Biochemist: The target is an ABC-type quaternary amine transporter from Synechococcales.

Target sequence: MRNGADPDQLHQQLGARAAVQDVCLDICAGEIFVVMGLSGSGKSTLLRLLNGLIRPSAGDVLVQGRSLAALTPSELADLRRHQMAMVFQSFALFPHRSVLDNAAFGLEVAGVPRRVRQSRAIEALERVGLGQELRKRPAQLSGGMQQRVGLARALALDPPILLMDEAFSALDPLIRVDMQDLLLDLQAEQRRTVVFITHDLDEAIRIGDRIALMQGGRLLQCDTAQTLLHQPASEEVRRFFRDVDVASVLTVDRVAMPTNRELVLQDGDPRPERSQDTLYVMDSQRRFLGMVTAQRGWLDASETTVLRSGTRVKDAIQSVALCSDPVPVLDSGQQFIGVISAHQLLRSMEGLGS

Starting binder: KYRVLIELIYNNSGNADVSVFVFDEDDDKVDDGTKLLPVSDVSTINLDGFGITLSDSDDYTFTFPAPSDYSEGVRLYEFYIDD

Structure prediction before any mutation:
Amino acid sequence: MRNGADPDQLHQQLGARAAVQDVCLDICAGEIFVVMGLSGSGKSTLLRLLNGLIRPSAGDVLVQGRSLAALTPSELADLRRHQMAMVFQSFALFPHRSVLDNAAFGLEVAGVPRRVRQSRAIEALERVGLGQELRKRPAQLSGGMQQRVGLARALALDPPILLMDEAFSALDPLIRVDMQDLLLDLQAEQRRTVVFITHDLDEAIRIGDRIALMQGGRLLQCDTAQTLLHQPASEEVRRFFRDVDVASVLTVDRVAMPTNRELVLQDGDPRPERSQDTLYVMDSQRRFLGMVTAQRGWLDASETTVLRSGTRVKDAIQSVALCSDPVPVLDSGQQFIGVISAHQLLRSMEGLGS
Amino acid sequence: KYRVLIELIYNNSGNADVSVFVFDEDDDKVDDGTKLLPVSDVSTINLDGFGITLSDSDDYTFTFPAPSDYSEGVRLYEFYIDD
């Protein structure tokens, strides 16, 4: 499946208060797609159209190639139960249930037997860092931990589509960043289609593969954070990003470029002693093992400067500036994401304008 | 004898999707139902209104606090029915 036949393609138009008008969006499978805008921008209406909670007055919503308007109410409810999970700003936990039983709720109402639903809920709770908290009650948890339970509840369903409605907005700034990093780590382990609604521009830049900027029920621009910053489609878009400290918000994993396939070697492939173009060596699980350089030949991963996913661009400047080779960027599992050269790092910090 | 879970999902148009799930003493789901209701009607709901029949002539009614804010998104309730 190529671009243009995207399973999450959206096309709708509404007339009403707080309406969404003439918005056409294609949401790619496996991306974090952020819808960003101020209060009254139409972003919450858009999310509810995607989930089928609101019917469009005009236009259509396609999920996995199927029109939501063509579904019976029973089919729509079934789609929401099995293909989608929602995470709201409110924690919405049963106060008298354990963390485990709260995380199992979606499976419980789907009729999953207790033994199976508890096992799956435990796995989801471990992925959000709550494996030691299973017997606790919501009142024993911080707000950040309560939101982690809500996220685990959604993940326990193993949904291909995750809809997040200002899910981190009620959290303190440091905890919000922790939750953003958790979402990025979960996405690195298993790519889901995530539609994330926010009014926080820094959040949108940090987590979004692409950002749809909305104002007044209209789509202003939909692009990567880098494109929005460097090639704003209008002065209105440029004003949104005017005061953004890009180096403090953008992370190396968002800037890293995929390496050409011909510059990647597998463990066990023949290696030259030296290579004019740097070669990056990884195992069958894409874990970085090292690189072959022109100047020093083979460098084991332990001898190589690397950057971790989530590192802010400002914190990567010295590491990249001191390296003659593009610097590998790795996720939490040592998996190779891509590389950053000094030129790419500088371009990412250039800000608005060309 | 029965355990009832109720999920309220508010929309920004003054309505809520209300889902009711009923479980027997063996933890088996024996019935469920979903309706779109105005928020003004959500404070009190009846099982008969969802097409759920648990016992002969009895109808069970559940009462909830009024929502303070539609942006809350979701509320969850758990009730038990003896008899």
């Amino acid at each position: 499946m190529r671009n243009g036949a995207d399973p999450d393609q959206l096309h709708q138009q509404l007339g009403a208060r707080a309406a969404v008008q003439d918005v056409c969006l294609d949401i790619c499978a496996g991306e974090i797609f952020v819808v960003m805008g101020l209060s009254g921008s139409g972003k919450s209406t858009l999310l509810r159209l995607l989930n089928g909670l609101i019917r469009p007055s005009a236009g259509d919503v396609l999920v996995q190639g199927r029109s939501l308007a063509a579904l019976t109410p029973s089919e729509l409810a079934d789609l929401r139960r099995h293909q989608m999970a929602m995470v709201f700003q409110s924690f919405a936990l049963f106060p008298h249930r354990s963390v485990l039983d709260n995380a199992a709720f979606g499976l419980e109402v789907a009729g999953v037997p207790r033994r199976v639903r508890q096992s799956r809920a435990i796995e989801a709770l471990e992925r959000v860092g709550l494996g030691q908290e299973l017997r606790k009650r919501p009142a024993q948890l911080s707000g950040g931990m309560q939101q982690r339970v809500g996220l685990a509840r959604a993940l326990a369903l193993d949904p291909p589509i995750l809809l997040m409605d200002e899910a981190f907005s009620a959290l303190d700034p440091l905890i919000r960043v922790d939750m953003q990093d958790l979402l990025l780590d979960l996405q690195a382990e298993q790519r889901r289609t995530v539609v994330f609604i926010t009014h926080d521009l820094d959040e949108a830049i940090r987590i979004g593969d692409r950002i749809a900027l909305m104002q007044g029920g209209r789509l202003l621009q939909c692009d990567t954070a880098q494109t929005l910053l460097h090639q704003p489609a209008s002065e209105e878009v440029r004003r949104f990003f005017r005061d953004v400290d890009v180096a403090s918000v953008l992370t190396v994993d968002r800037v890293a470029m995929p390496t050409n396939r011909e510059l990647v070697l597998q463990d066990g492939d023949p290696r030259p002693e030296r290579s004019q173009d740097t070669l990056y060596v990884m195992d069958s699980q894409r874990r970085f093992l090292g690189m072959v350089t022109a100047q020093r030949g083979w460098l084991d991963a332990s001898e190589t400067t690397v950057l971790r996913s989530g590192t802010r661009v400002k914190d990567a400047i010295q590491s990249v500036a001191l390296c003659s080779d593009p610097v590998p960027v790795l996720d939490s599992g040592q998996q190779f994401i891509g590389v950053i050269s000094a030129h790419q790092l500088l371009r990412s910090m250039e800000g608005l304008g060309s | 004898k029965y355990r009832v879970l109720i999920e309220l999902i508010y929309n920004n148009s003054g309505n809520a999707d209300v889902s009711v799930f009923v479980f027997d003493e063996d933890d088996d789901k024996v019935d469920d139902g979903t309706k779109l209701l105005p928020v003004s009607d959500v404070s009190t709901i009846n099982l008969d209104g969802f097409g759920i029949t648990l016992s002969d002539s009895d109808d069970y009614t559940f009462t909830f606090p009024a929502p303070s804010d539609y942006s809350e998104g979701v509320r969850l309730y758990e009730f038990y029915i003896d008899d």

Structural biologist: All structures and binding outcomes here are computed, not measured.

Biochemist: The first mutant combines D32K and E72Y. The binder's Asp32 has no steady partner, while loop residue Glu72 hydrogen-bonds through its backbone to target Ser90. Which way does binding move, if at all?

Structural biologist: Downward, in the prediction. Lys32 pairs with target Asp78, and Tyr72 lies against target Arg48, Leu53, Phe88 and Asp165. Losing the Ser90 bond may outweigh these additions, but neither change is tested alone. The starting design remains the current lead.

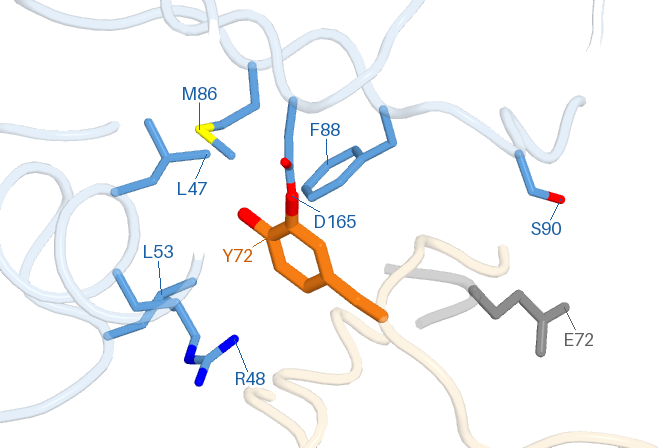
E72Y near target Arg48, Phe88 and Ser90, with the old side chain gray, the new one orange and target residues blue. These views use one predicted model apiece and draw its polar contacts as dashes; the text goes by what most predictions agree on, which may be fewer bonds.

Biochemist: Phe23, on the binder's second strand, rests against target Glu108. Would binding suffer with F23N?

Structural biologist: Yes, predicted binding suffers badly, and no reliable complex emerges. Small, polar asparagine probably cannot replace the ring's broad contact with that target helix.

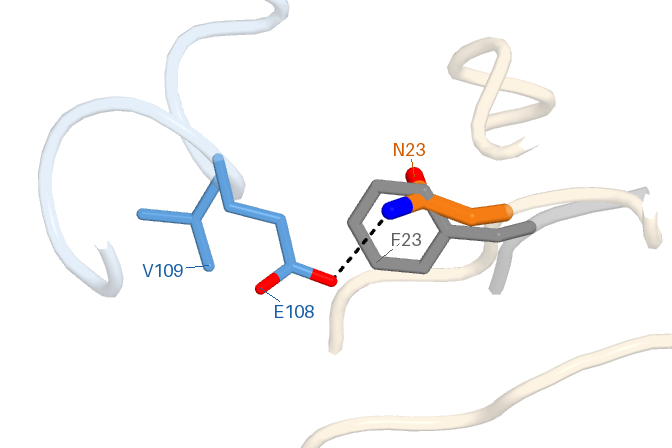
F23N beside target Glu108 and Val109.

Biochemist: Take R3E with F23Y. The binder's Arg3 sits near target Arg97 and Arg117 and forms a salt bridge with Glu108, which Phe23 also touches. Does this retain, exceed or fall short of the current lead's binding?

Structural biologist: It is predicted to fall far short, with no dependable placement. Glu3 would face the like charge of target Glu108, though the added hydroxyl at 23 could also be responsible.

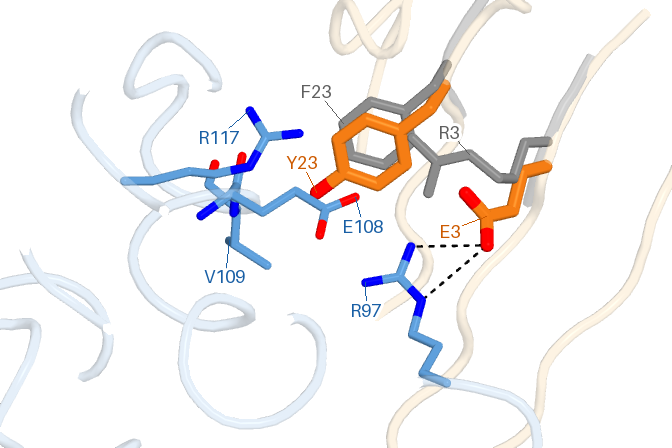
R3E and F23Y with target Arg97, Glu108, Val109 and Arg117.

Biochemist: Say we make K29R and L76R. The binder's Lys29 hydrogen-bonds to the backbone of target Val109, and Leu76 nestles against target Ala92, Phe94 and Phe105. Gain, loss or no real change?

Structural biologist: A large predicted loss. Arg29 keeps the hydrogen bond. Arg76 still touches the phenylalanines but brings positive charge into a hydrophobic patch near target Arg153, making it the likelier cause.

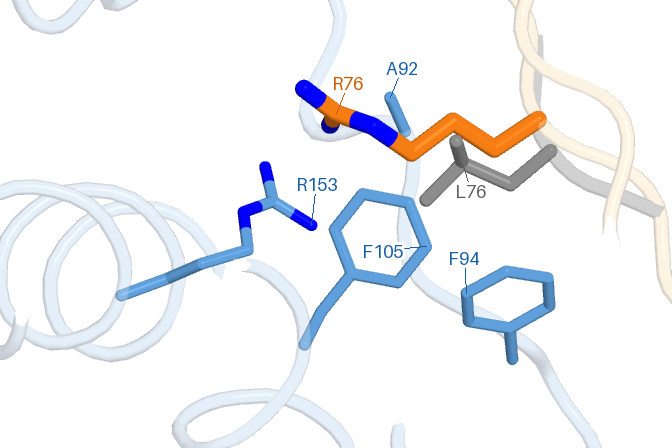
L76R among target Ala92, Phe94, Phe105 and Arg153.

Biochemist: The binder's loop residue Asn11 grazes target Arg48 and Leu53, while Glu78 touches target Phe94 and pairs with Arg97. With N11E and E78M, would it hold on more firmly?

Structural biologist: No, far less firmly in the model, which finds no convincing arrangement. Methionine cannot form the salt bridge, a plausible cause, though Glu11 may contribute.

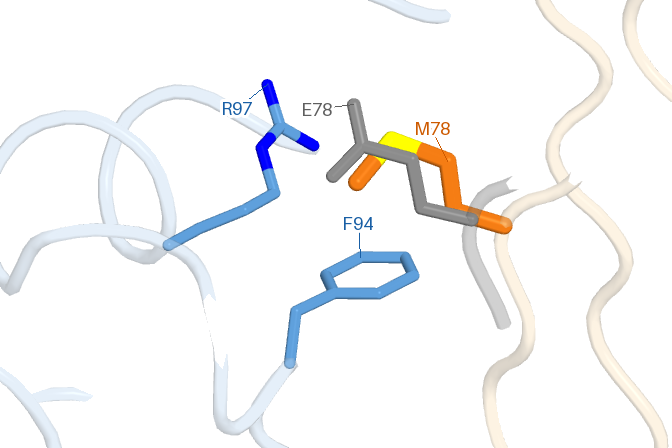
E78M beside target Phe94 and Arg97.

Biochemist: Tyr10, on the binder's first strand, only brushes target Arg48. Is Y10F expected to enhance or reduce affinity?

Structural biologist: Neither is expected. Phe10 makes a backbone hydrogen bond to target Arg48, and the hydroxyl seems dispensable. We keep Tyr10.

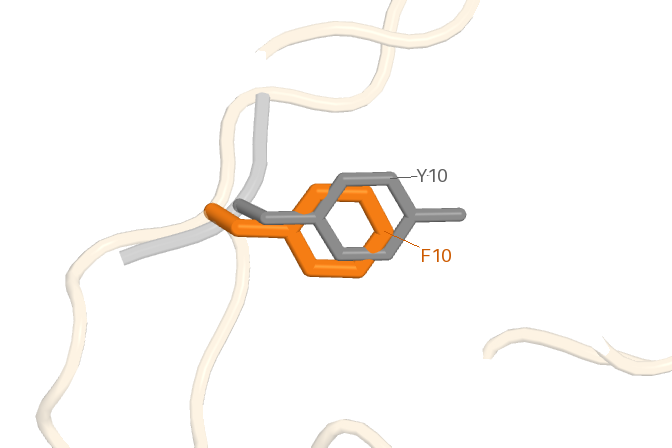
Y10F, with no target residue close enough to draw.

Biochemist: Now F23L and L76W. The binder's Phe23 meets target Glu108, and Leu76 meets target Ala92, Phe94 and Phe105. In what direction does binding go?

Structural biologist: Sharply downward, computationally, leaving no trustworthy pose. Both positions stay hydrophobic, so shape may matter: tryptophan could crowd its patch, or leucine could cover too little.

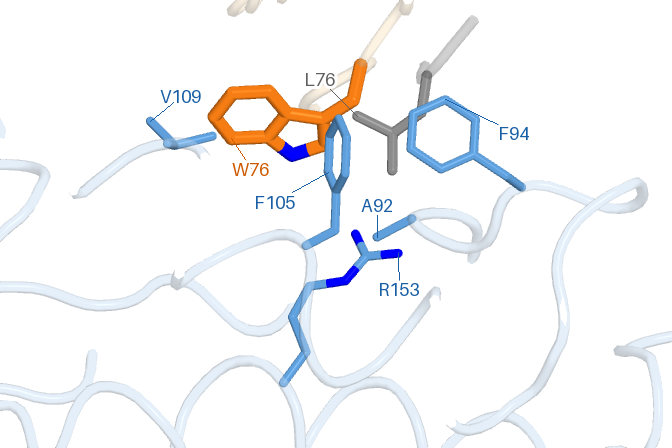
L76W with target Ala92, Phe94, Phe105, Val109 and Arg153.

Biochemist: The binder's Phe21 leans on target Val109, and Gly73 scarcely reaches target Phe88. Would F21Y with G73W hurt binding?

Structural biologist: No, predicted binding holds steady. Tyr21 keeps the Val109 contact. Trp73 spreads across target Ser44, Leu47, Arg48, Met86 and Phe88 and hydrogen-bonds to Asp165. The contacts don't explain why this brings no benefit, and neither change is kept.

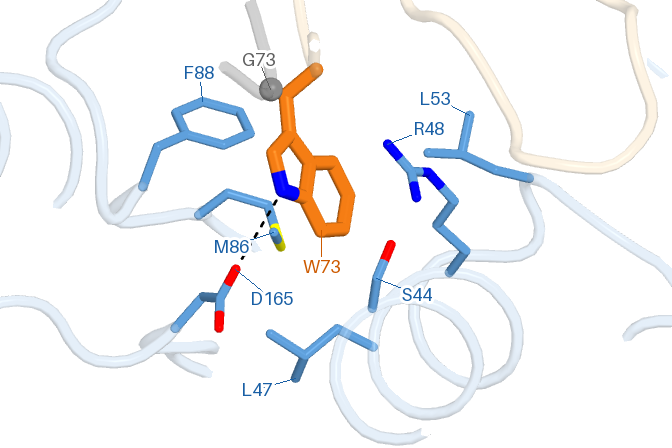
G73W among target Ser44, Leu47, Arg48, Met86, Phe88 and Asp165.

Biochemist: E78W replaces the binder glutamate that touches target Phe94 and bridges to Arg97. Does it match, beat or trail the current lead?

Structural biologist: It trails far behind in predicted binding and has no credible docking position. This change alone is enough, probably through the lost charge pair, the added bulk or both.

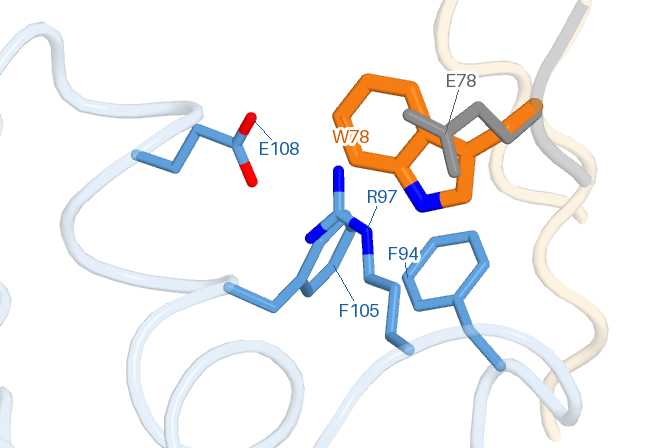
E78W overlaid on the current lead's pose, near target Phe94, Arg97, Phe105 and Glu108.

Biochemist: Suppose we pair V74Q with E78L. On the binder's sixth strand, Val74 contacts target Phe88 and Ala92, and Glu78 contacts target Phe94 and Arg97. Gain, loss or neither?

Structural biologist: A heavy predicted loss, again without a reliable complex. Gln74's share is unclear, but every mutant lacking Glu78 has fared similarly, which points to the salt bridge.

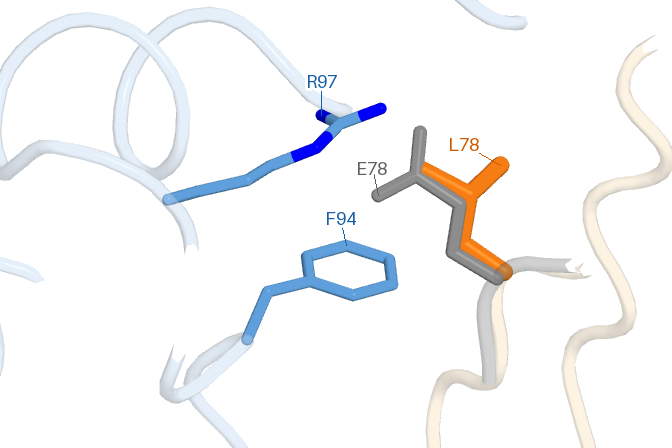
E78L overlaid on the current lead's pose, beside target Phe94 and Arg97.

Biochemist: The binder's Asp17 touches target Leu53 and pairs with Arg80, while Gly73 skims target Phe88. Would D17T with G73S give a firmer hold?

Structural biologist: No, the modelled hold is about as firm as before. Thr17 keeps Leu53 but loses the salt bridge, and Ser73 just reaches target Ser90. That charge pair seems expendable. The current lead stands.

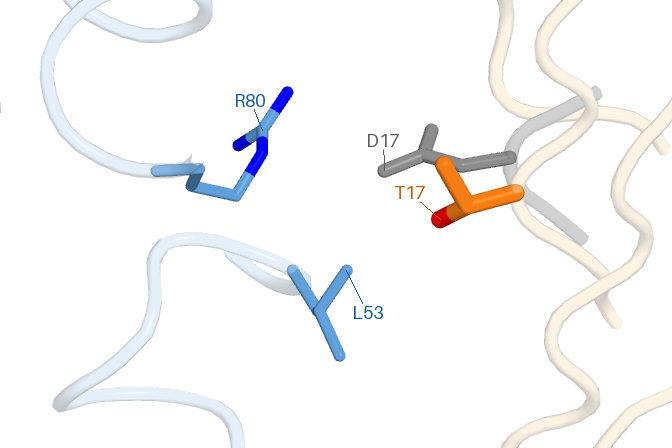
D17T near target Leu53 and Arg80.

Biochemist: Consider I9V with V74Q. The binder's Ile9 sits against target Leu53 and Phe88, and Val74 against target Phe88 and Ala92. Enhancing or reducing?

Structural biologist: It is expected to enhance affinity, and both changes enter the current lead. Val9 keeps only Phe88. Gln74 contacts target Phe88, Phe91 and Ala92, makes a backbone-to-backbone hydrogen bond with Ser90, and hydrogen-bonds to Arg153 and the Ala92 backbone. That network may explain the gain, though this mutant cannot separate the changes.

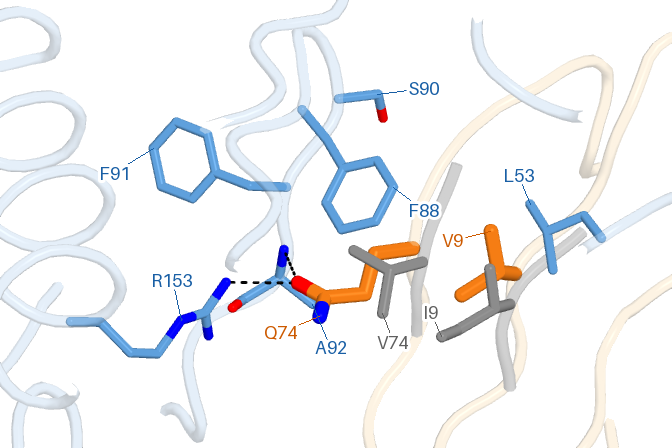
V74Q and I9V with target Leu53, Phe88, Ser90, Phe91, Ala92 and Arg153.

Biochemist: In the current lead, Asn11 lightly touches target Arg48, and Asp17 lightly touches target Leu53. Where do N11V and D17S move binding?

Structural biologist: Predicted binding stays put. Val11 settles against Arg48, and Ser17 remains marginal. Nonpolar contact with that arginine apparently adds little, and neither change is carried forward.

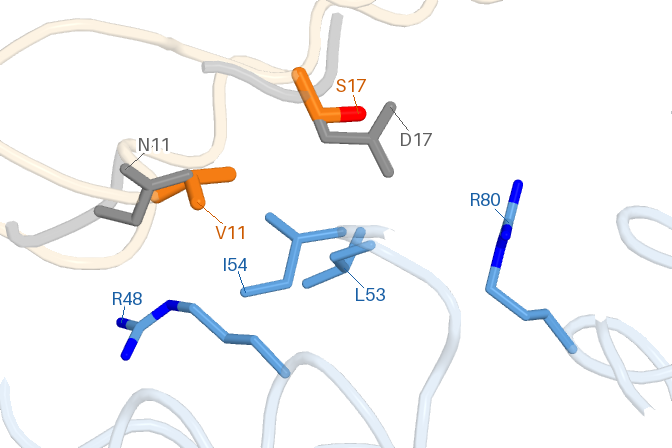
N11V and D17S near target Arg48, Leu53, Ile54 and Arg80.

Biochemist: Q74V replaces the binder glutamine that engages target Phe88, Ser90, Phe91, Ala92 and Arg153, leaving Val9 in place. Does binding suffer?

Structural biologist: Yes, the prediction is weaker. Val74 touches Phe88 and Ala92, but the position's hydrogen bonds vanish. This isolates Gln74 as beneficial alongside Val9, probably because its amide satisfies polar groups that valine cannot. It also implicates Leu78 in the earlier V74Q and E78L result. Gln74 stays.

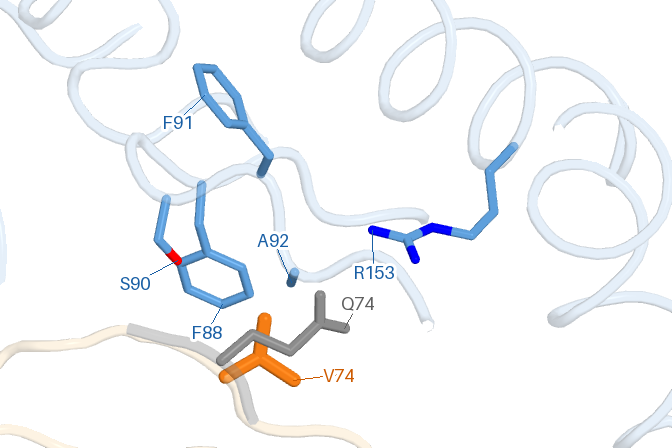
Q74V among target Phe88, Ser90, Phe91, Ala92 and Arg153.

Biochemist: The binder's Asn11 still only grazes target Arg48. Does N11D retain, exceed or fall short of the current lead's binding?

Structural biologist: It is predicted to exceed it, so Asp11 joins the current lead. It forms a salt bridge with Arg48, and binder Leu36 now meets target Leu53. Adding charge at nearly constant size probably helps. Glutamate here came only with E78M, which may have masked any benefit.

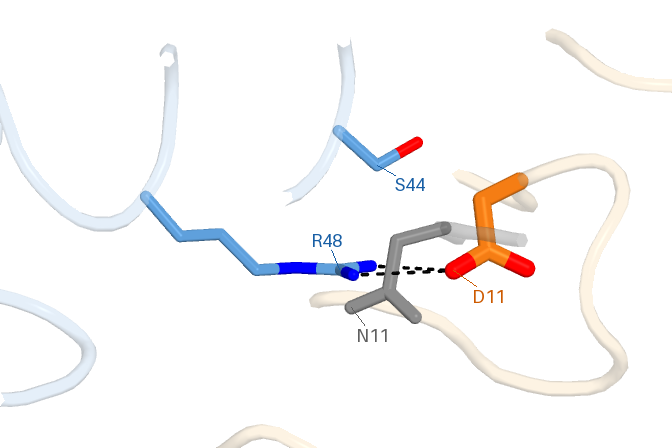
N11D beside target Ser44 and Arg48.

Biochemist: Say we make L5Q. Leu5, on the binder's first strand, lies against target Phe94, Phe105 and Glu108. Gain, loss or no real change?

Structural biologist: A large computed loss. Gln5 still reaches both phenylalanines but loses Glu108, and binder Asp27 loses its salt bridge to target Arg117. A polar amide probably suits this aromatic surface poorly. Leu5 stays.

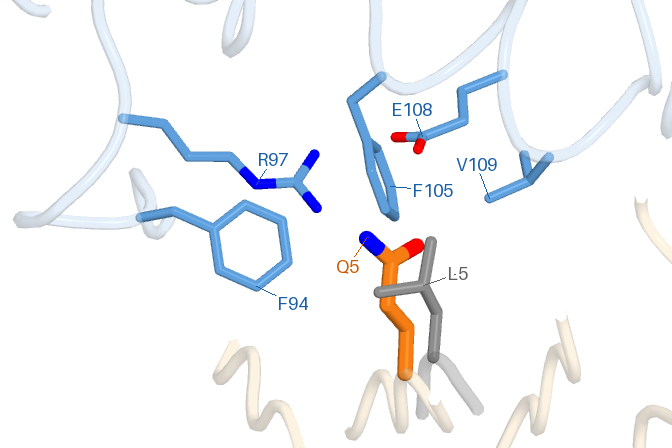
L5Q with target Phe94, Arg97, Phe105, Glu108 and Val109.

Biochemist: Which design comes out best overall?

Structural biologist: The one carrying I9V, N11D and V74Q, which has a confidently modelled interface and better predicted binding than the start.

Final binder: KYRVLIELVYDNSGNADVSVFVFDEDDDKVDDGTKLLPVSDVSTINLDGFGITLSDSDDYTFTFPAPSDYSEGQRLYEFYIDD

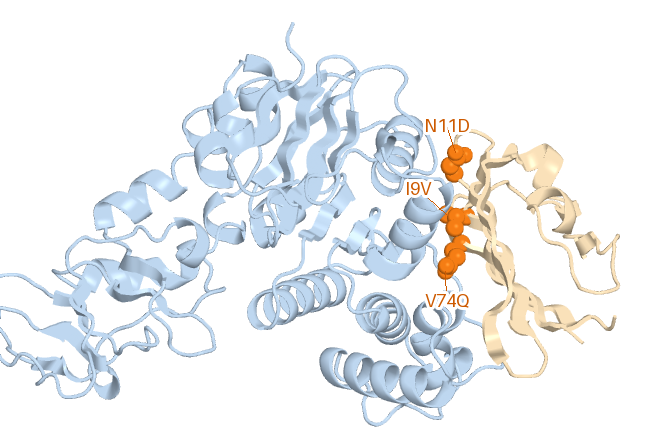
The whole final complex, with the target pale blue, the binder pale orange and side chains that differ from the start as orange spheres.

Biochemist: What does this target want from a binder?

Structural biologist: The predictions favor leucines at binder positions 5 and 76 against target Phe94 and Phe105, and phenylalanine at 23 against target Glu108. Around these, they favor matched polar groups: Glu78 for target Arg97, Asp11 for target Arg48, and Gln74 for target Arg153 and the loop from Ser90 to Ala92. Binder positions 10, 17, 21 and 73 look more tolerant, although extra contact there does not guarantee a gain.

They disfavor polar replacements at 5 or 23 and hydrophobic ones at 78. Charge or bulk at 76 and charge reversal at 3 also look risky, though those changes appear only in combination with others.